The target is a DUF5753 domain-containing protein from Nonomuraea.

Target sequence: MAVAVTPVQARVAFGTRARLTERLAAEKDARRAILAALFPVDPEAPAAERARVSAQARAHLRALRERGELRDSVDVLMTHAVRAELGERGWDHPWPPPPPTAPHSGRWPGSVDRAWPEVIPMRIPPELAERLQAGCVHVSMPAIVEIRALREANPGPLTPRDGAIYERYQELAAKVITPGDVLRAAVDRALATG

Starting minibinder: SDDENTPEGKEKRAIKALEKAAKILEKAFKKALKKEKKKVKESGGKVSPEENLKWLKQIIKEYERAFAVAKKSIIEFFKAQ

The two are predicted to dock like this:
Amino acid sequence: MAVAVTPVQARVAFGTRARLTERLAAEKDARRAILAALFPVDPEAPAAERARVSAQARAHLRALRERGELRDSVDVLMTHAVRAELGERGWDHPWPPPPPTAPHSGRWPGSVDRAWPEVIPMRIPPELAERLQAGCVHVSMPAIVEIRALREANPGPLTPRDGAIYERYQELAAKVITPGDVLRAAVDRALATG
Amino acid sequence: SDDENTPEGKEKRAIKALEKAAKILEKAFKKALKKEKKKVKESGGKVSPEENLKWLKQIIKEYERAFAVAKKSIIEFFKAQ
Repeated sequence: MAVAVTPVQARVAFGTRARLTERLAAEKDARRAILAALFPVDPEAPAAERARVSAQARAHLRALRERGELRDSVDVLMTHAVRAELGERGWDHPWPPPPPTAPHSGRWPGSVDRAWPEVIPMRIPPELAERLQAGCVHVSMPAIVEIRALREANPGPLTPRDGAIYERYQELAAKVITPGDVLRAAVDRALATG
Repeated sequence: SDDENTPEGKEKRAIKALEKAAKILEKAFKKALKKEKKKVKESGGKVSPEENLKWLKQIIKEYERAFAVAKKSIIEFFKAQ
């Protein structure tokens, strides 16, 4: 039975994919050492015996991954990192439904249009993806409502010459947290944790 | 003095192989650290070379942790035999 997952993407800074690959290499080397020690391949063994040993190896690795002791793929590593990030924020719980005016995909009100040249695709548990999105909406909506009202009353680009209006916009924008912001923080956590 | 085919002999062999792999990686990391420290010195402490050095140090810590997991897994597997 396949485990349900939700695809998400982290947009990240240049060089991040290379560092993630290096981070995962340590886990994959440990995996190879475990397999070589516990489940050596015997090419002379009957096919049924080789299949049994292969099944034992897969079950062993699955148990290590479930316990968080082996994080040898983007999906496993990032599931742990996103859960830890949401936990630190107090967001790893069910949330009320988002309001109909909640932003969807794309640039959220108040977010900075900044180029993130690399993409890290990952698949995470659906409830985790849901809590990520809902946490961002719940925390950001009060500021988003005020930003929308401020922009409607003050059409056109805001610059520092707009004084107090510009300062209020900056204050509100700082309160907006997008899923991309949280995913980038989770990637930083995955790369910094030792 | 252990029979190579006993669980104790297999465990001993597996740990020895893991320690040998760890030593090879340690030598490679020492060489890489020396190279990155030289780049930082030649750059006058510029941010990019310092960031690479910091990252290499972090990767070494991650290898140490991963090998500890492998060692624990081997020990626990043979305890259950």

All structures and binding outcomes here are computational predictions, not experimental measurements.

## Candidate 1: E51K + I74M

E51K + I74M ranks worse than the starting design, our first template. In the binder's second helix, Glu51 grazes target Arg19, while Ile74 rests against target Ala37 and Leu38. Lysine could repel the arginine, and flexible methionine could fit less snugly. The model cannot place this candidate reliably, so neither explanation can be checked.

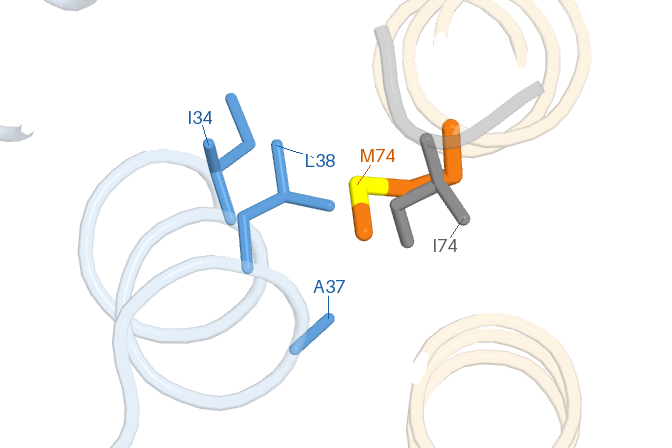
I74M overlaid on the template pose near target Ile34, Ala37 and Leu38, with the old side chain gray, the new one orange and target residues blue. Here and below, any dashes link polar atoms that lie close in one sampled model; some don't hold up in repeat predictions, and the text doesn't count them.

## Candidate 2: E51Q + S73M

E51Q + S73M is predicted to be harmful. Glutamine removes the binder's negative charge near target Arg19. Ser73, also in the second helix, touches target Ile34 and hydrogen-bonds to His60, and methionine lacks the hydroxyl for that bond. Either loss may matter, but the new pose is too uncertain to tell.

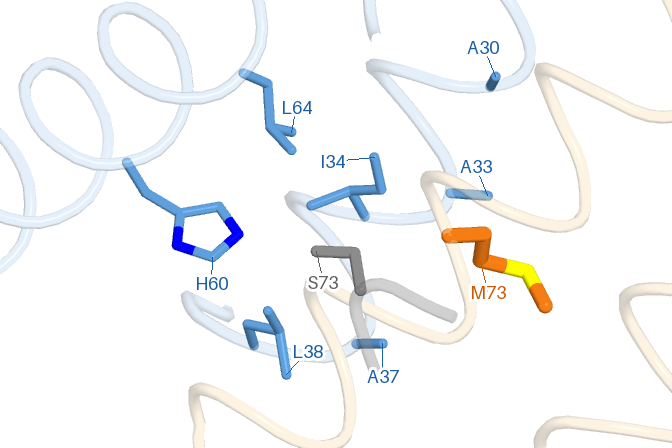
S73M overlaid on the template pose, near target Ile34, Leu38, His60 and Leu64.

## Candidate 3: E51D + Y63L

With E51D + Y63L, the design is less likely to bind, by the model. Aspartate keeps the charge at binder position 51 on a shorter side chain. Binder Tyr63 lies against target Ala26 and Asp29, hydrogen-bonding to the latter. Leucine gives up both ring and hydroxyl, a plausible cost, though no dependable pose emerges to confirm it.

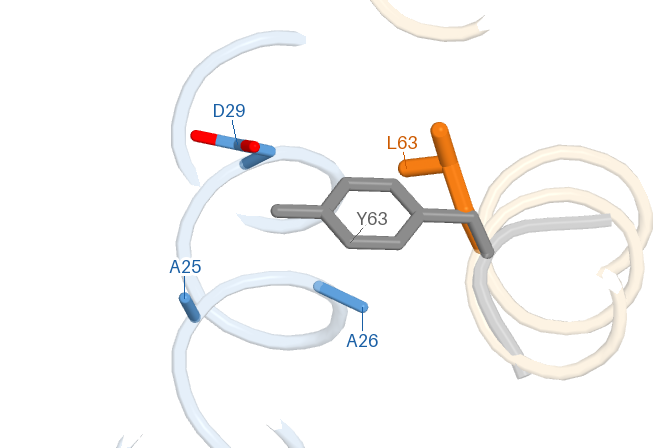
Y63L beside target Ala25, Ala26 and Asp29.

## Candidate 4: E62D + Y63F

E62D + Y63F ranks worse. Binder Glu62 forms a salt bridge with target Arg23 and a hydrogen bond to the Gly194 backbone, although it also lies near negatively charged Glu27. Aspartate may be too short for those bonds, and phenylalanine cannot reproduce Tyr63's bond to target Asp29. The pose is unresolved, and the two effects cannot be separated.

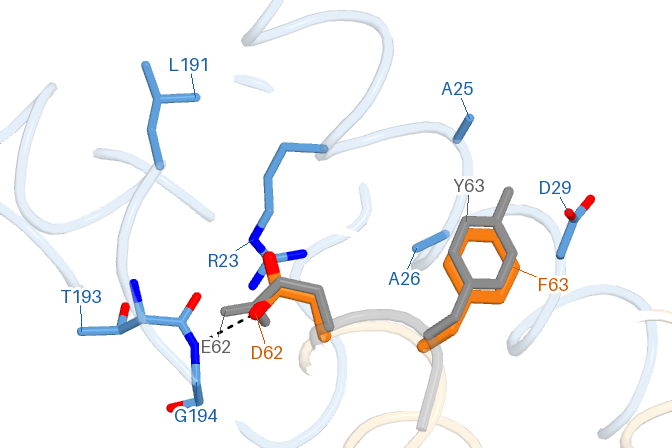
E62D + Y63F near target Arg23, Ala26, Asp29 and Gly194.

## Candidate 5: E62R + S73Y

E62R + S73Y ranks far better and becomes the template. Binder Arg62 trades glutamate's partners for contact with target Ala25 and Ala26 and a salt bridge to Asp29. Tyr73 keeps serine's contact with target Ile34 and its hydrogen bond to His60, while also reaching Leu38 and Leu64. A large ring with a polar tip seems well suited to this mostly hydrophobic patch.

The pose also shifts. In the binder's first helix, Lys20 meets target Ala36 and Ala37, and Ile24 meets Arg32. Binder Ala14 leaves target Ala37, and Trp55 loses its Arg19 contact and its bond to Glu22. Neither mutation can take sole credit.

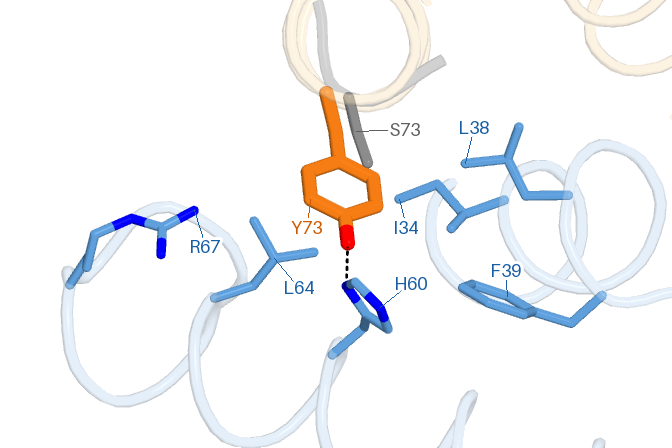
S73Y among target Ile34, Leu38, His60 and Leu64.

## Candidate 6: L25I + Y73L

The model predicts L25I + Y73L to be harmful. Binder Leu25, in the first helix, touches target Asp29 and Ala33, whereas isoleucine keeps only Ala33. Leu73 retains target Ile34 and Leu64 but loses Leu38 and His60, hydrogen bond included. Elsewhere, binder Arg62 gains a salt bridge to target Glu22, and binder Ala66 leaves Ala30. The thinner packing at both mutated sites probably outweighs the new bridge.

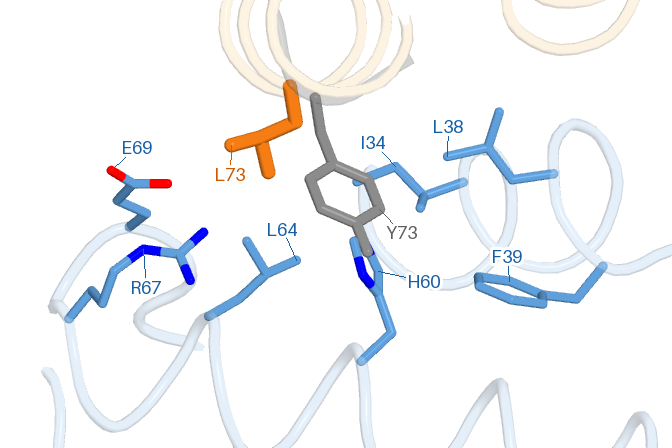
Y73L with target Ile34, Leu38, His60 and Leu64.

## Candidate 7: L25R + F77Y

L25R + F77Y is much less likely to bind, by the model, and yields no trustworthy pose. Arginine puts a long, charged side chain where binder Leu25 fits against target Asp29 and Ala33, close to Arg32. Tyrosine adds a hydroxyl to binder Phe77, which rests on target Leu38 and His60. The arginine is the more drastic change, but this pair alone cannot assign blame.

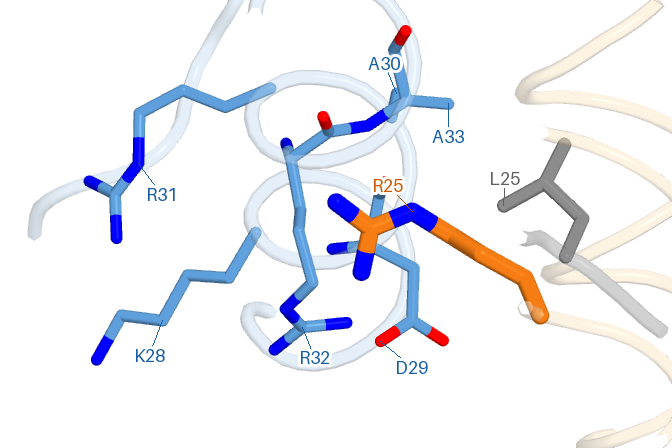
L25R overlaid on the template pose, near target Asp29, Arg32 and Ala33.

## Candidate 8: A17H + L25A

A17H + L25A ranks far worse. Binder Ala17, in the first helix, only brushes target Ala37 and Leu38, and histidine may be too bulky there. Alanine at position 25 removes most of the side chain that meets target Asp29 and Ala33. Crowding and lost packing are both possible, with no reliable pose to decide between them.

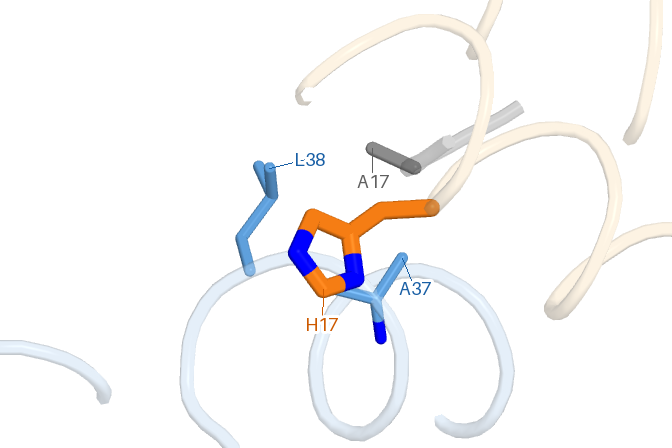
A17H overlaid on the template pose, beside target Ala37 and Leu38.

## Candidate 9: I24Q

On its own, I24Q is predicted to be severely damaging. Binder Ile24 sits against target Arg32, Ala33 and Ala36. Alanine side chains offer glutamine's amide no hydrogen-bond partner, so this surface probably needs a nonpolar residue. That is an inference from the template, since the model finds no convincing placement for the candidate.

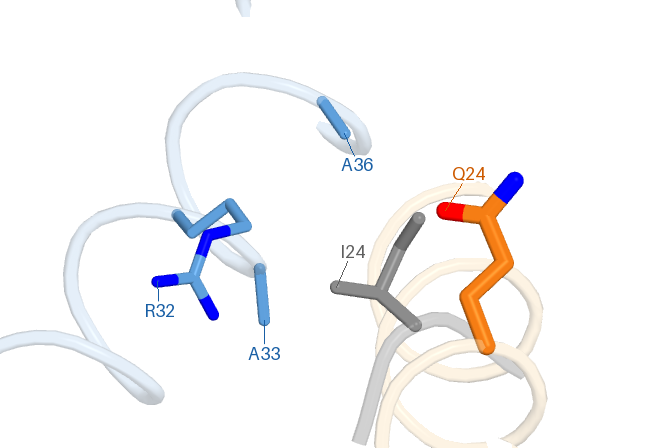
I24Q overlaid on the template pose, facing target Arg32, Ala33 and Ala36.

## Candidate 10: A17L + E76Y

A17L + E76Y ranks far worse, with the binder's position left uncertain. Tyrosine removes a possible repulsion between binder Glu76 and target Glu69, but adds a bulky ring. Leucine enlarges binder position 17 beside target Ala37 and Leu38. The decline echoes the histidine candidate and suggests limited room, although neither substitution is tested alone.

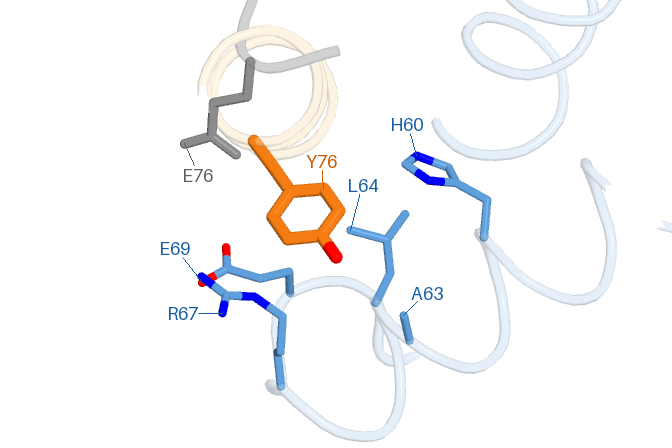
E76Y near target His60, Leu64, Arg67 and Glu69.

## Candidate 11: K61E + K72R

K61E + K72R is predicted to be harmless, ranking about level with the template, which is kept. Binder Lys61 just skims target Gly194, and glutamate finds no lasting partner. Arg72 turns lysine's faint contact with target Glu69 into packing and a salt bridge. An extra ion pair need not improve a design, perhaps because water competes for the charges.

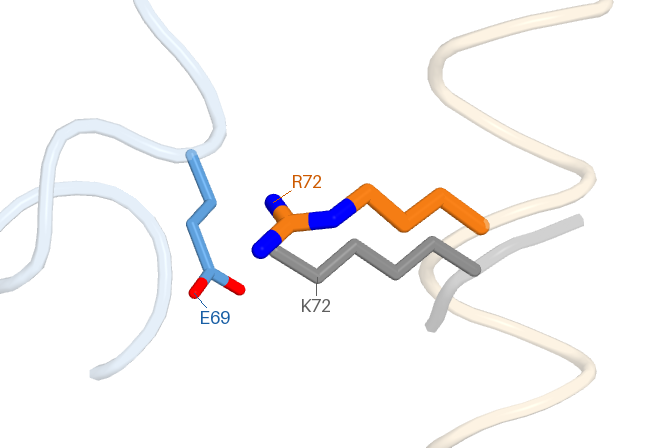
K72R next to target Glu69.

## Candidate 12: V69D

V69D makes binding far less likely, by the model. Binder Val69 rests on target Ala30, with acidic Glu27 and Glu69 in the vicinity. Aspartate would replace a nonpolar contact with a negative charge that is costly to bury, and it is also a poor helix former. These are likely reasons only, as no clear pose results.

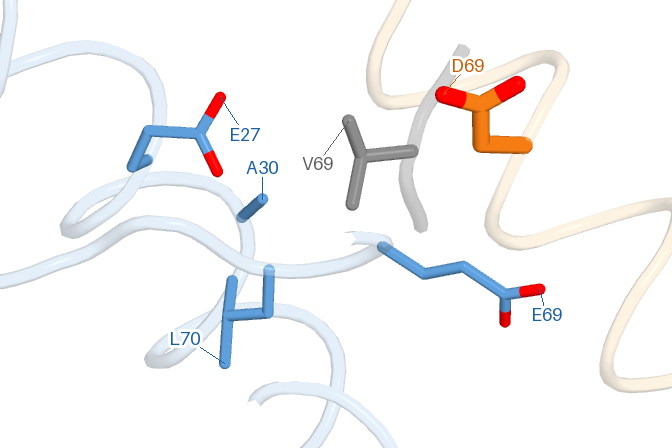
V69D overlaid on the template pose, near target Glu27, Ala30 and Glu69.

## Candidate 13: R65H + F77Y

R65H + F77Y is predicted to be advantageous, and both mutations enter the template. Binder Arg65 touches target Ala26 but also presses against like-charged Arg23. Histidine keeps Ala26, avoids that repulsion and hydrogen-bonds to target Glu27. Tyr77 retains target Leu38 and His60 and adds Phe39. Either may drive the gain. Because F77Y is acceptable here, L25R becomes the likelier cause of Candidate 7's decline.

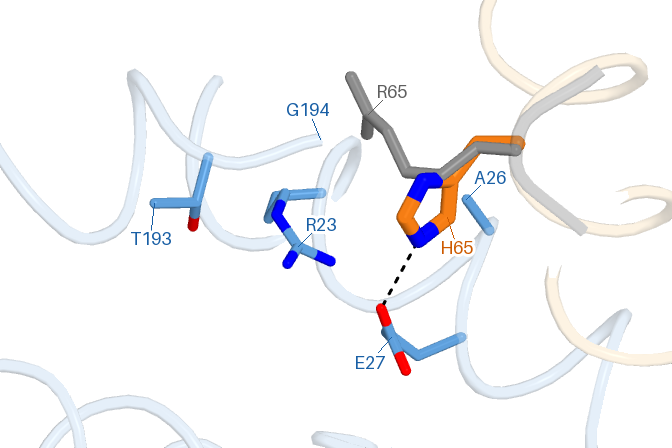
R65H among target Arg23, Ala26, Glu27 and Gly194.

## Candidate 14: I24Q + I74V

I24Q + I74V ranks far worse and has no credible pose. Glutamine again disturbs the binder's contact with target Arg32, Ala33 and Ala36, while valine shortens the side chain touching target Leu38. Since I24Q alone is already predicted to be very damaging, we learn little about valine.

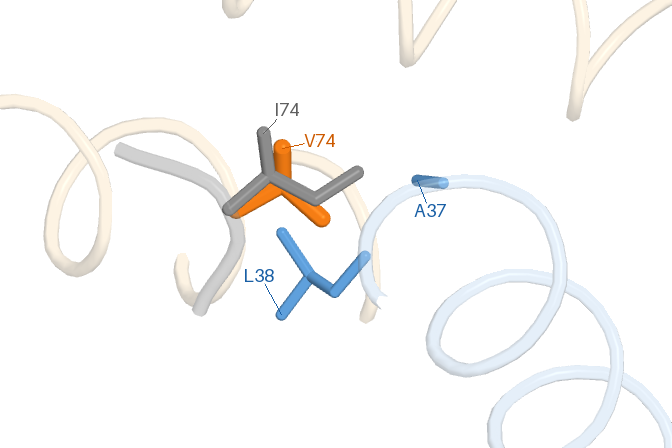
I74V beside target Ala37 and Leu38.

## Candidate 15: I24A + Q58E

I24A + Q58E is predicted to be strongly harmful. Alanine strips away most of binder Ile24's packing surface. Binder Gln58 lies against target Glu22, so glutamate would bring like charges together. Both changes look unfavorable, but the model cannot settle on a pose, and their shares remain unknown.

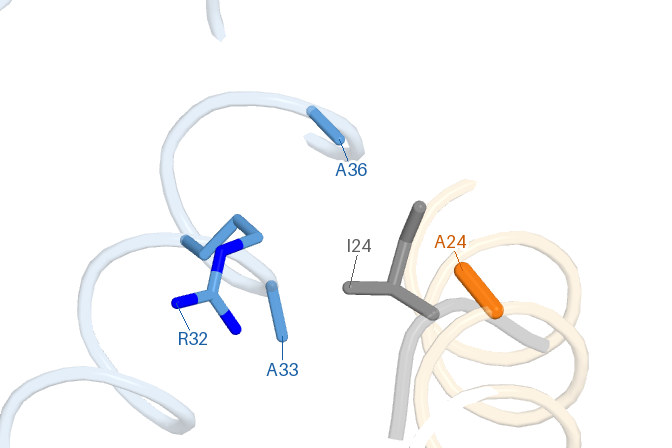
I24A overlaid on the template pose, facing target Arg32, Ala33 and Ala36.

## Candidate 16: R62Y

R62Y is predicted to be helpful and joins the template. Binder Arg62 touches target Ala25 and Ala26 and pairs with Asp29. Tyrosine instead lies against target Glu22, Arg23 and Leu191, hydrogen-bonding to the Leu191 backbone. Its broad ring and hydroxyl appear to serve better than either charge tried here.

The binder's first helix adjusts too. Lys20 bonds to the target's Ala36 backbone, Ala28 meets target Asp29, and Glu36 pairs with target Arg19. Meanwhile, Lys20 loses target Ala37, and Ile24 loses Arg32 and Ala36. The gain may partly reflect this rearrangement.

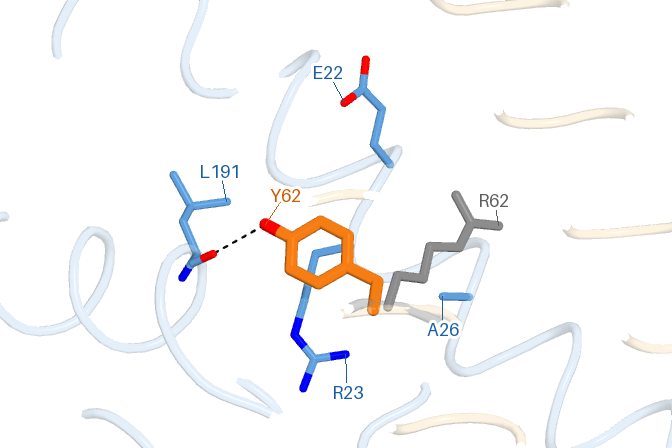
R62Y, with the old binder overlaid on the new pose, near target Glu22, Arg23, Ala26 and Leu191.

## What the predictions favor

The best design is Candidate 16, carrying E62Y + R65H + S73Y + F77Y relative to the start. It ranks far better than the starting design, and its interface is predicted with confidence.

Final sequence: SDDENTPEGKEKRAIKALEKAAKILEKAFKKALKKEKKKVKESGGKVSPEENLKWLKQIIKYYEHAFAVAKKYIIEYFKAQ

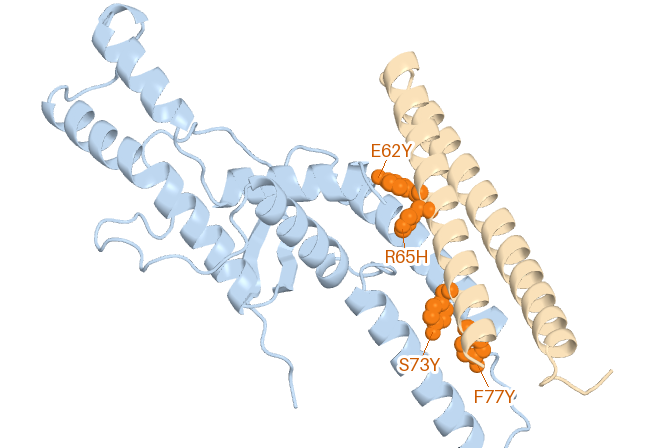
The whole final complex, with the target pale blue, the binder pale orange and side chains that differ from the start as orange spheres.

The predictions favor large aromatic and hydrophobic side chains over the target's Ile34, Leu38, Phe39, His60 and Leu64. Binder Tyr73, Ile74, Tyr77 and Phe78 cover this patch, with Tyr73 also bonding to His60.

Further along, they favor rings that can hydrogen-bond: binder Tyr62 to the target's Leu191 backbone, Tyr63 to Asp29 and His65 to Glu27. Of these choices, only Tyr62 is supported by a single mutation.

Against the target's alanine-rich helix, the model prefers nonpolar residues of fitting size: binder Ile24 and Val69, and, on evidence from paired mutations, Leu25 and a small Ala17. Avoid glutamine at binder position 24 and aspartate at 69, and be wary of bulk at 17 or like charges facing target Glu22 and Arg23. In these predictions, an added salt bridge is no substitute for well-matched packing.